# Editing a minibinder against a YbhB/YbcL family protein

How can a small protein grip a surface where charged side chains lie among patches of hydrocarbon? Covering the oily patches is favorable, but pulling a charge out of water is costly unless a partner is waiting. This site poses that problem with acidic loops, exposed backbone, scattered nonpolar groups and a helix bearing positive charges.

The target is a YbhB/YbcL family Raf kinase inhibitor-like protein from Actinomycetota, and the binder is a 65-residue minibinder with three helices. All structures and binding outcomes here are computed, not measured.

Target sequence: MSAFELTSPAFDHDDELPERFTQDGTDVSPPIRWSGVPDGTAELVLIAENRDADEGVVTHWVVYGILPEETSELPEDMGDQALVQAETFELCQGLNEFDNSGYTGPLPLDERGRHRMFFRLFALDVVLDVPPGITRMELKKAAEGHIIGTAEMVGLA

Starting binder: MDLTRAELIADFREHPERYPGPKSTPEERKVNRAAAMTGGPFVGETEEQRQAMLARFRENARDIQ

Predicted structure:
Amino acid sequence: MSAFELTSPAFDHDDELPERFTQDGTDVSPPIRWSGVPDGTAELVLIAENRDADEGVVTHWVVYGILPEETSELPEDMGDQALVQAETFELCQGLNEFDNSGYTGPLPLDERGRHRMFFRLFALDVVLDVPPGITRMELKKAAEGHIIGTAEMVGLA
Amino acid sequence: MDLTRAELIADFREHPERYPGPKSTPEERKVNRAAAMTGGPFVGETEEQRQAMLARFRENARDIQ
Repeated sequence: MSAFELTSPAFDHDDELPERFTQDGTDVSPPIRWSGVPDGTAELVLIAENRDADEGVVTHWVVYGILPEETSELPEDMGDQALVQAETFELCQGLNEFDNSGYTGPLPLDERGRHRMFFRLFALDVVLDVPPGITRMELKKAAEGHIIGTAEMVGLA
Repeated sequence: MDLTRAELIADFREHPERYPGPKSTPEERKVNRAAAMTGGPFVGETEEQRQAMLARFRENARDIQ
């Protein structure tokens, strides 16, 4: 039975994030791949978040408007534009907590211990009618009630 | 009347001024990266803005299910 899965060609689940995906490196977004998208999925949403901060959950990346018929992957280095137009797909990036319309990686500090960066993919049964560049809160509101599947993987930094 | 995803993307392309975007400069973002790791204030951030940020962090813990 095919499961809804999220992977990366650049790191394995529960492994250390390569330096280029952190603020110690070039701080570009990692490549992401998925499979087993649930039947009835009209849109995918990807959120990268640190769930280990004392203050709560910090959002590092918001990607939405991913149409499963257009792509089954995101390439490395998606950039910092709210609207992403590639050869085979068009999608949106929202504002993260670092005031960036894209990915901002973790800062791996020994003194704080390693934190888990969760990459979470949500399958929605509708296409969200929202503009590029929205906040996570706006995206959560629009997506509530429409989630029909989730997948996740973790990188350590 | 609500616009579709495609219509909103087209409007964004033609009228980007109608949509909020990042408010900080690249220099401010460099400073803010360190502050975000500790929950501290960003450049120019008021106490109200910082408390709103912390509230968002707690709300994010209430997962979408």

In the starting model, the binder's first helix lies against target L83, E90 and the loop from V127 to P132. Its second helix reaches target Q23, D27 and F98. Its third runs along target E55 to T59 and E97, toward R136 and K140. Each step edits the incumbent, the best design so far, and is judged against it.

## Step 1: Positions 5, 23 and 33

For binding to the target, combining R to A at position 5, K to T at position 23 and R to K at position 33 is predicted to be highly detrimental.

In the incumbent, binder R5 hydrogen bonds to the backbone of target G65 and E90. The backbone of binder K23 bonds to target D99, and binder R33 forms a salt bridge with target D27. The variant cannot be placed reliably, so its contacts are unknown and no single edit can be blamed. All three are dropped.

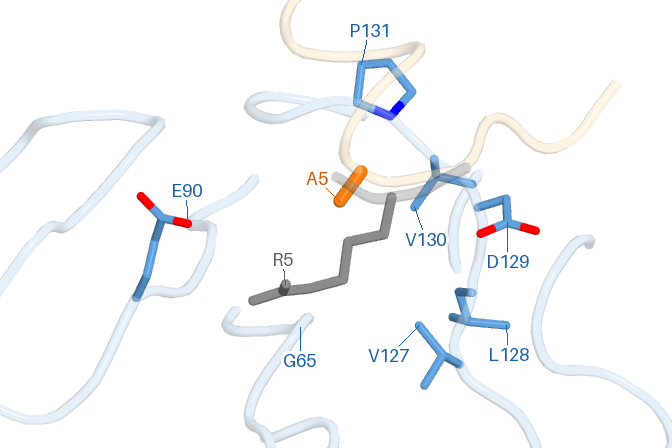
R to A at position 5, overlaid on the earlier pose near target G65, E90 and D129, with the old side chain gray, the new one orange and target residues blue. Each close-up shows one of several predicted models, with close polar atoms joined by dashes; a bond that most other predictions lack is treated as absent in the text.

## Step 2: Position 64

I'd call I to F at position 64 neutral for predicted binding.

Binder I64 rests against target K140 and I147. The larger ring keeps both and reaches target F122 and L139, while its backbone bonds to target R120. Elsewhere, binder M53 loses its packing against target E97. A fuller set of contacts need not mean a better design, and the incumbent stays.

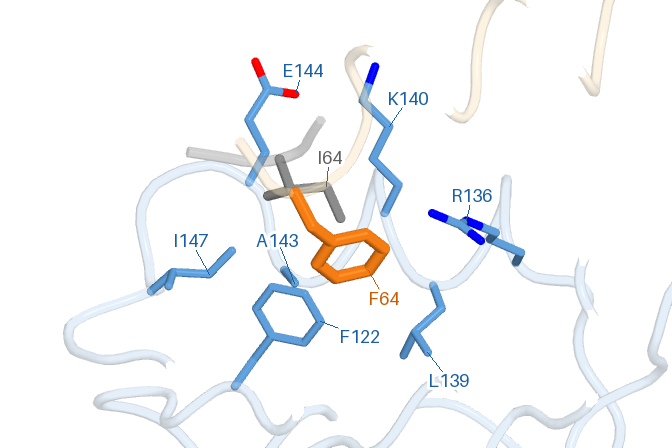
I to F at position 64, beside target F122, L139, K140 and I147.

## Step 3: Positions 33, 36 and 61

If R to W at position 33, A to T at position 36 and A to G at position 61 are introduced, the predicted verdict for binding is no change.

Binder W33 trades the salt bridge to target D27 for packing against target H60, F98, P106 and L107. Binder T36 loses alanine's contact with target F98, and binder position 61 remains marginal. New packing may offset the lost interactions, but the edits cannot be separated. None is kept.

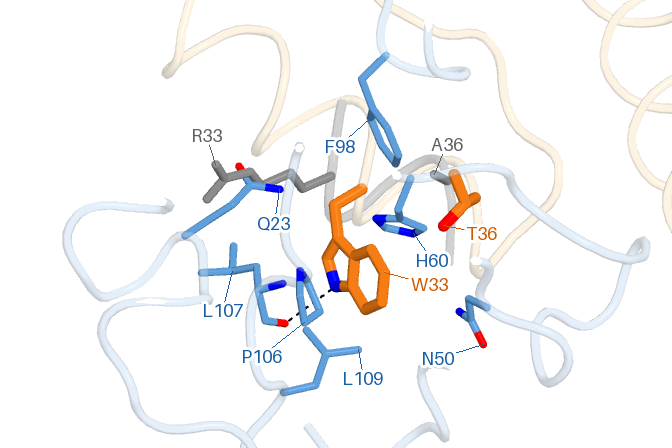
R to W at position 33 and A to T at position 36, near target H60, F98, P106 and L107, with the old binder overlaid on the new pose.

## Step 4: Positions 8, 22 and 57

For modelled binding, the set of L to Y at position 8, P to G at position 22 and F to Y at position 57 is severely detrimental.

Binder L8 sits against target D129 to P131, binder P22 against target L95 and D99, and binder F57 along target E55 to V58. The variant has no trustworthy bound structure. The tyrosines might crowd their sites, or glycine might loosen the loop. The incumbent stands.

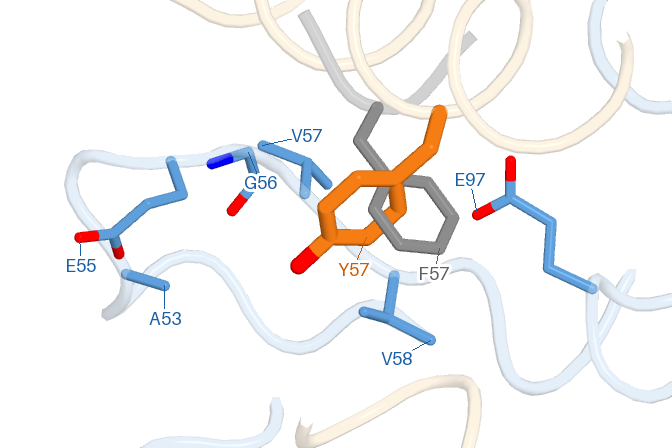
F to Y at position 57, beside target E55 to V58 and E97.

## Step 5: Positions 8, 60 and 61

I'd call L to Y at position 8, N to F at position 60 and A to R at position 61, taken together, a heavy loser for predicted binding.

Again no dependable pose emerges. Binder N60 hydrogen bonds to target T59, R136 and the V57 backbone, which a phenylalanine side chain cannot do. Binder Y8 also appears in step 4, making it suspect, but neither step isolates it. The edits are discarded.

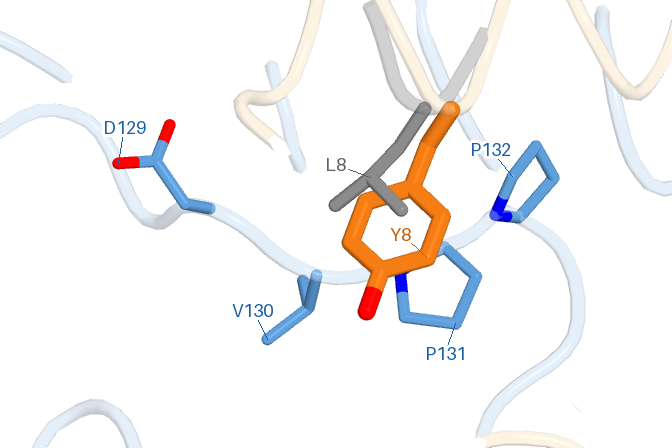
L to Y at position 8, beside target D129 to P132.

## Step 6: Position 62

If R to D at position 62 is introduced, the computed verdict for binding is no change.

Binder R62 has no lasting contact with the target. Its replacement bonds to target K140 through the backbone, an interaction that needs no particular side chain. That may be why even a charge reversal matters so little. The incumbent keeps arginine.

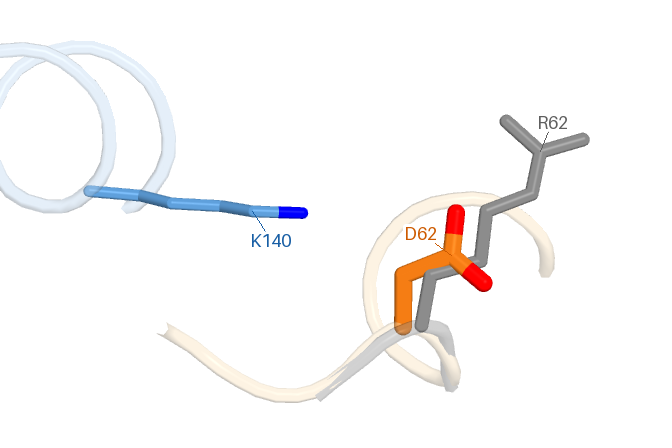
R to D at position 62, with target K140.

## Step 7: Position 58

For binding to the target, R to N at position 58 is predicted to be neutral.

Binder R58 only grazes target E55, and asparagine finds no steady partner. The binder's tail gains contacts with target A143 and G145, while binder M53 slips from target E97. These shifts bring no apparent net benefit, and the edit is left behind.

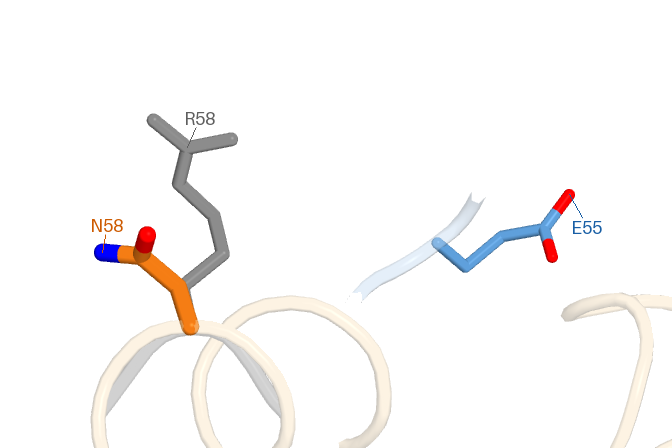
R to N at position 58, with target E55.

## Step 8: Position 42

I'd call F to N at position 42 neutral for modelled binding.

Binder F42, in a loop, just brushes target E97, and asparagine makes no persistent contact. There seems to be little to lose here in this incumbent, which remains unchanged.

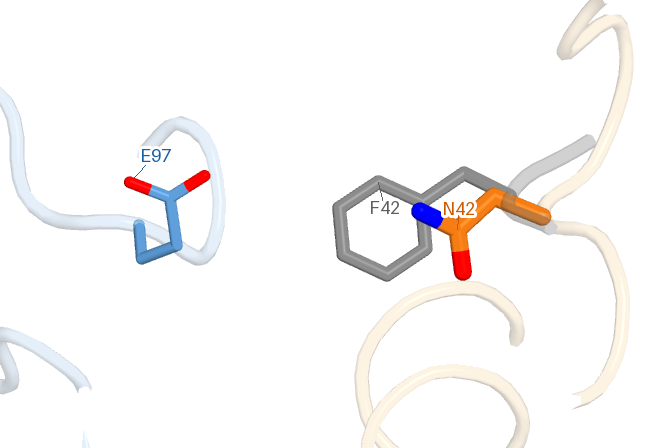
F to N at position 42, with target E97.

## Step 9: Position 5

If R to V at position 5 is introduced, the predicted verdict for binding is severe impairment.

Binder R5 lays its long side chain against target L67 and V127 and bonds to the backbone of target G65 and E90. Valine has neither the reach nor the side-chain donors, and the variant finds no convincing pose. Losing this arginine could therefore also account for step 1, although the other edits there are not cleared. Arginine stays.

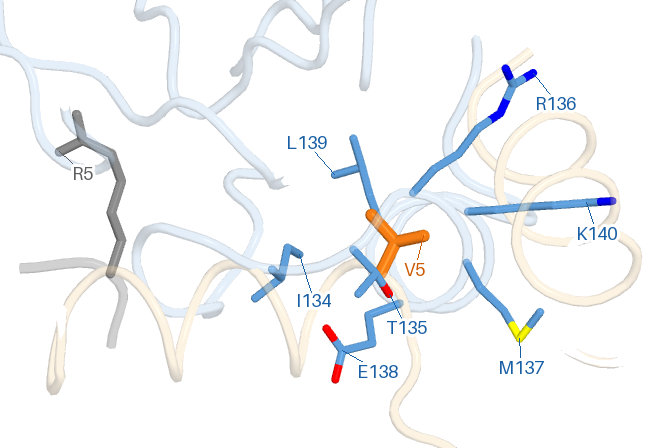
R to V at position 5, overlaid on the earlier pose, with target I134 to K140 drawn.

## Step 10: Positions 12, 54 and 64

For binding to the target, combining F to Y at position 12, L to N at position 54 and I to F at position 64 is predicted to be beneficial.

Binder Y12 keeps the contacts with target A82, L83 and P132, and binder N54 stays against target E55. Binder F64 nestles among target I47, F122, L139 and K140. Binder N60 also gains hydrogen bonds to target E97 and, through its own backbone, to target R136.

A polar amide may suit the acidic neighbor better than leucine does. Binder F64 alone is neutral in step 2, so the gain presumably involves the other edits or the combination. All three enter the new incumbent.

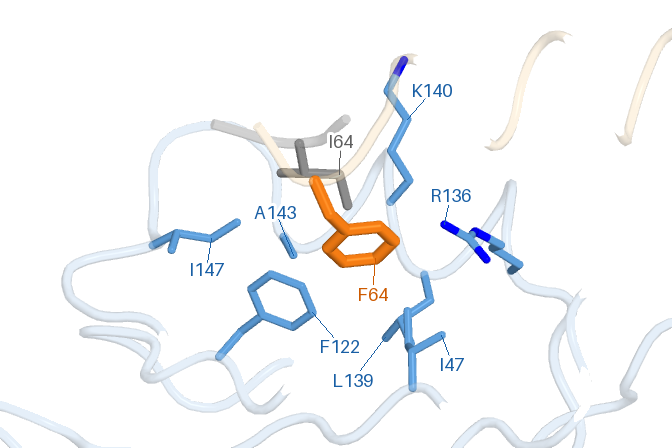
I to F at position 64, among target I47, F122, L139 and K140.

## Step 11: Position 63

I'd call D to Y at position 63 a loser for predicted binding.

In the incumbent, binder D63 forms a salt bridge with target R136 and leans on target K140. Tyrosine holds on to neither, and the bridge from binder R56 to target E97 disappears too. This basic patch appears to prefer a small acid to a bulky, uncharged ring. Aspartate is retained.

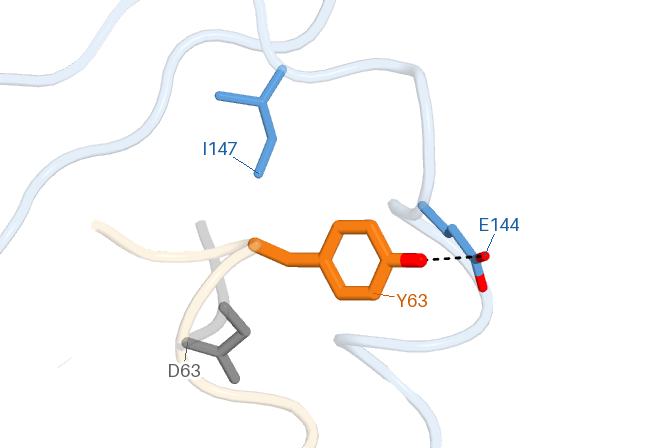
D to Y at position 63, with target E144 and I147, and the old binder overlaid on the new pose.

## Step 12: Position 12

If Y to L at position 12 is introduced, the expected verdict for binding is major impairment.

Binder Y12 covers target A82, L83 and P132, as phenylalanine does in the starting design. With leucine, no reliable pose is found. Flat rings often stack well against proline, so aromatic shape probably matters more here than hydrophobicity alone. Tyrosine stays.

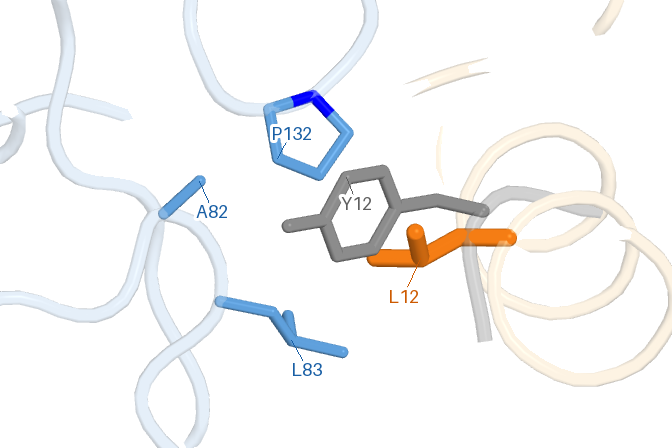
Y to L at position 12, beside target A82, L83 and P132.

## Step 13: Position 57

For modelled binding, F to L at position 57 is neutral.

Leucine preserves the packing along target E55 to V58 and E97, as well as the backbone-to-backbone hydrogen bond with target V57. Unlike binder position 12, this position seems content without a ring. With nothing gained, the incumbent keeps phenylalanine.

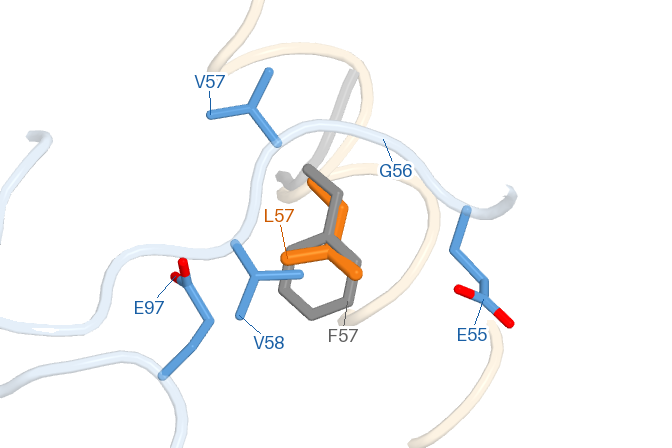
F to L at position 57, beside target E55 to V58 and E97.

## Step 14: Position 9

I'd call I to R at position 9 a loser for computed binding.

Binder I9 fits against target L83, E90 and C92. Arginine adds a salt bridge to target E90 and a bond to the target G65 backbone, but gives up target C92. Meanwhile, binder R5 loses its bond to the target E90 backbone. The newcomer may be competing with an important neighbor for the same partners. The edit is rejected.

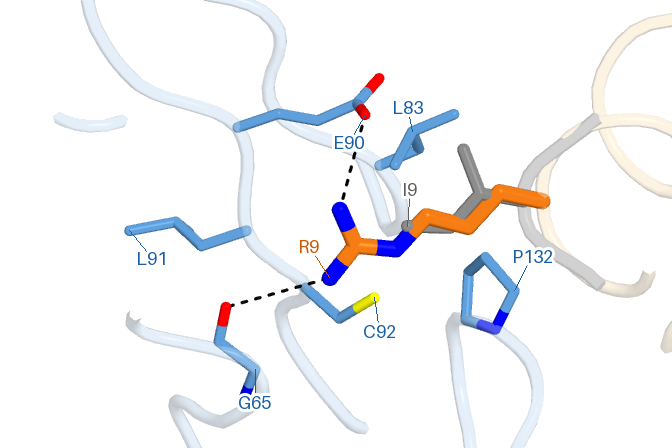
I to R at position 9, near target G65, L83, E90 and C92.

## Step 15: Position 21

If G to V at position 21 is introduced, the predicted verdict for binding is improvement.

Binder G21 hardly reaches target L95, whereas valine settles against it. The loop's polar contacts rearrange too: binder K23 exchanges its backbone bond to target D99 for a salt bridge with target D80, and binder S24 now bonds to the backbone of target F98 and D99. Valine plausibly helps both by covering nonpolar surface and by restricting a flexible loop. This variant becomes the incumbent.

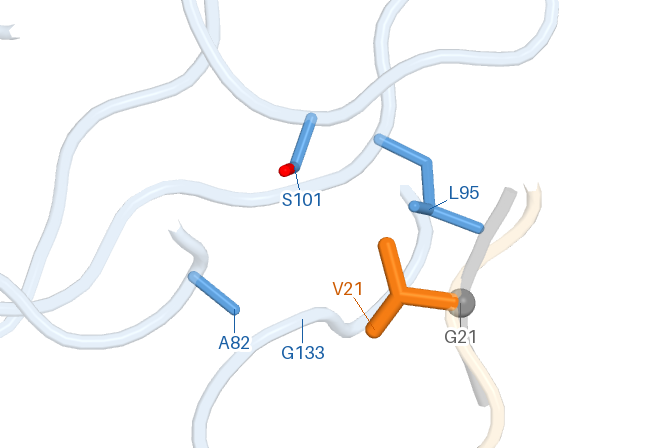
G to V at position 21, near target A82, L95, S101 and G133.

## Step 16: Position 53

For binding to the target, M to R at position 53 is predicted to be strongly beneficial.

Binder M53 only skims target E97, while arginine lies against it. A positive charge should suit this acidic neighborhood, although the modelled contact is packing and not a salt bridge. Binder M37 and F42 gain contacts with target A53 and E97, respectively. Some interactions are lost, including the bridge from binder E59 to target K140 and the bond from binder N60 to target E97. The contacts do not fully explain so large a gain. The edit is kept.

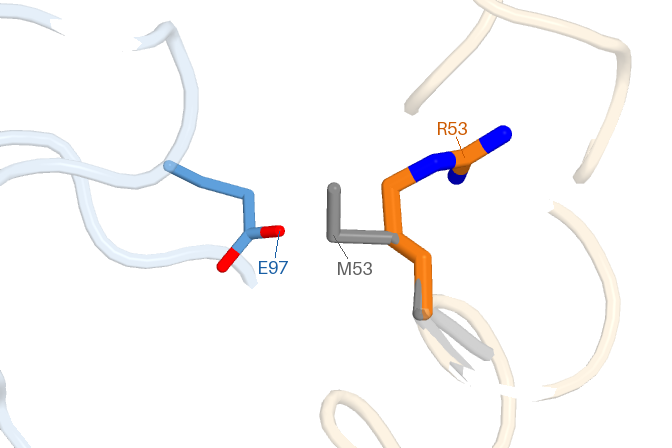
M to R at position 53, with target E97.

## The resulting design

The best design is the incumbent after step 16, predicted to bind far better than the start and with a confidently modelled interface. It carries F to Y at position 12, G to V at position 21, M to R at position 53, L to N at position 54 and I to F at position 64.

Final binder: MDLTRAELIADYREHPERYPVPKSTPEERKVNRAAAMTGGPFVGETEEQRQARNARFRENARDFQ

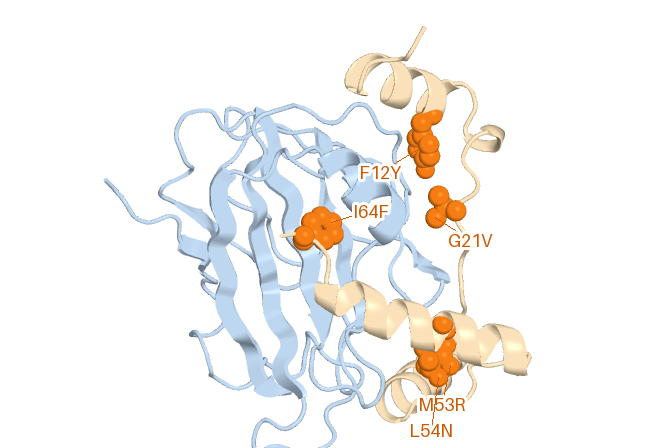
The whole final complex, with the target pale blue, the binder pale orange and side chains that differ from the start as orange spheres.

## What this target wants from a binder

On the binder's first helix, the predictions favor arginine at position 5 to reach the target's backbone, nonpolar isoleucine at position 9, and an aromatic ring at position 12 over target L83 and P132. In the following loop, they favor valine over glycine at position 21, against target L95.

Along the third helix and tail, they favor arginine at position 53 beside target E97 and aspartate at position 63 beside target R136. Binder position 57 accepts either phenylalanine or leucine. Binder N54 and F64 are supported only as a set with Y12, and the hydrogen bonds of binder N60 look useful but are not tested alone. The single edits at binder positions 42, 58 and 62 make little predicted difference, though the first two positions engage the target in the final model.

The predictions argue against a short nonpolar residue at binder position 5, leucine at 12, tyrosine at 63 and arginine at 9, and they cast suspicion on tyrosine at 8. Overall, they favor matching the target's local charge and shape while leaving the first helix's existing hold intact.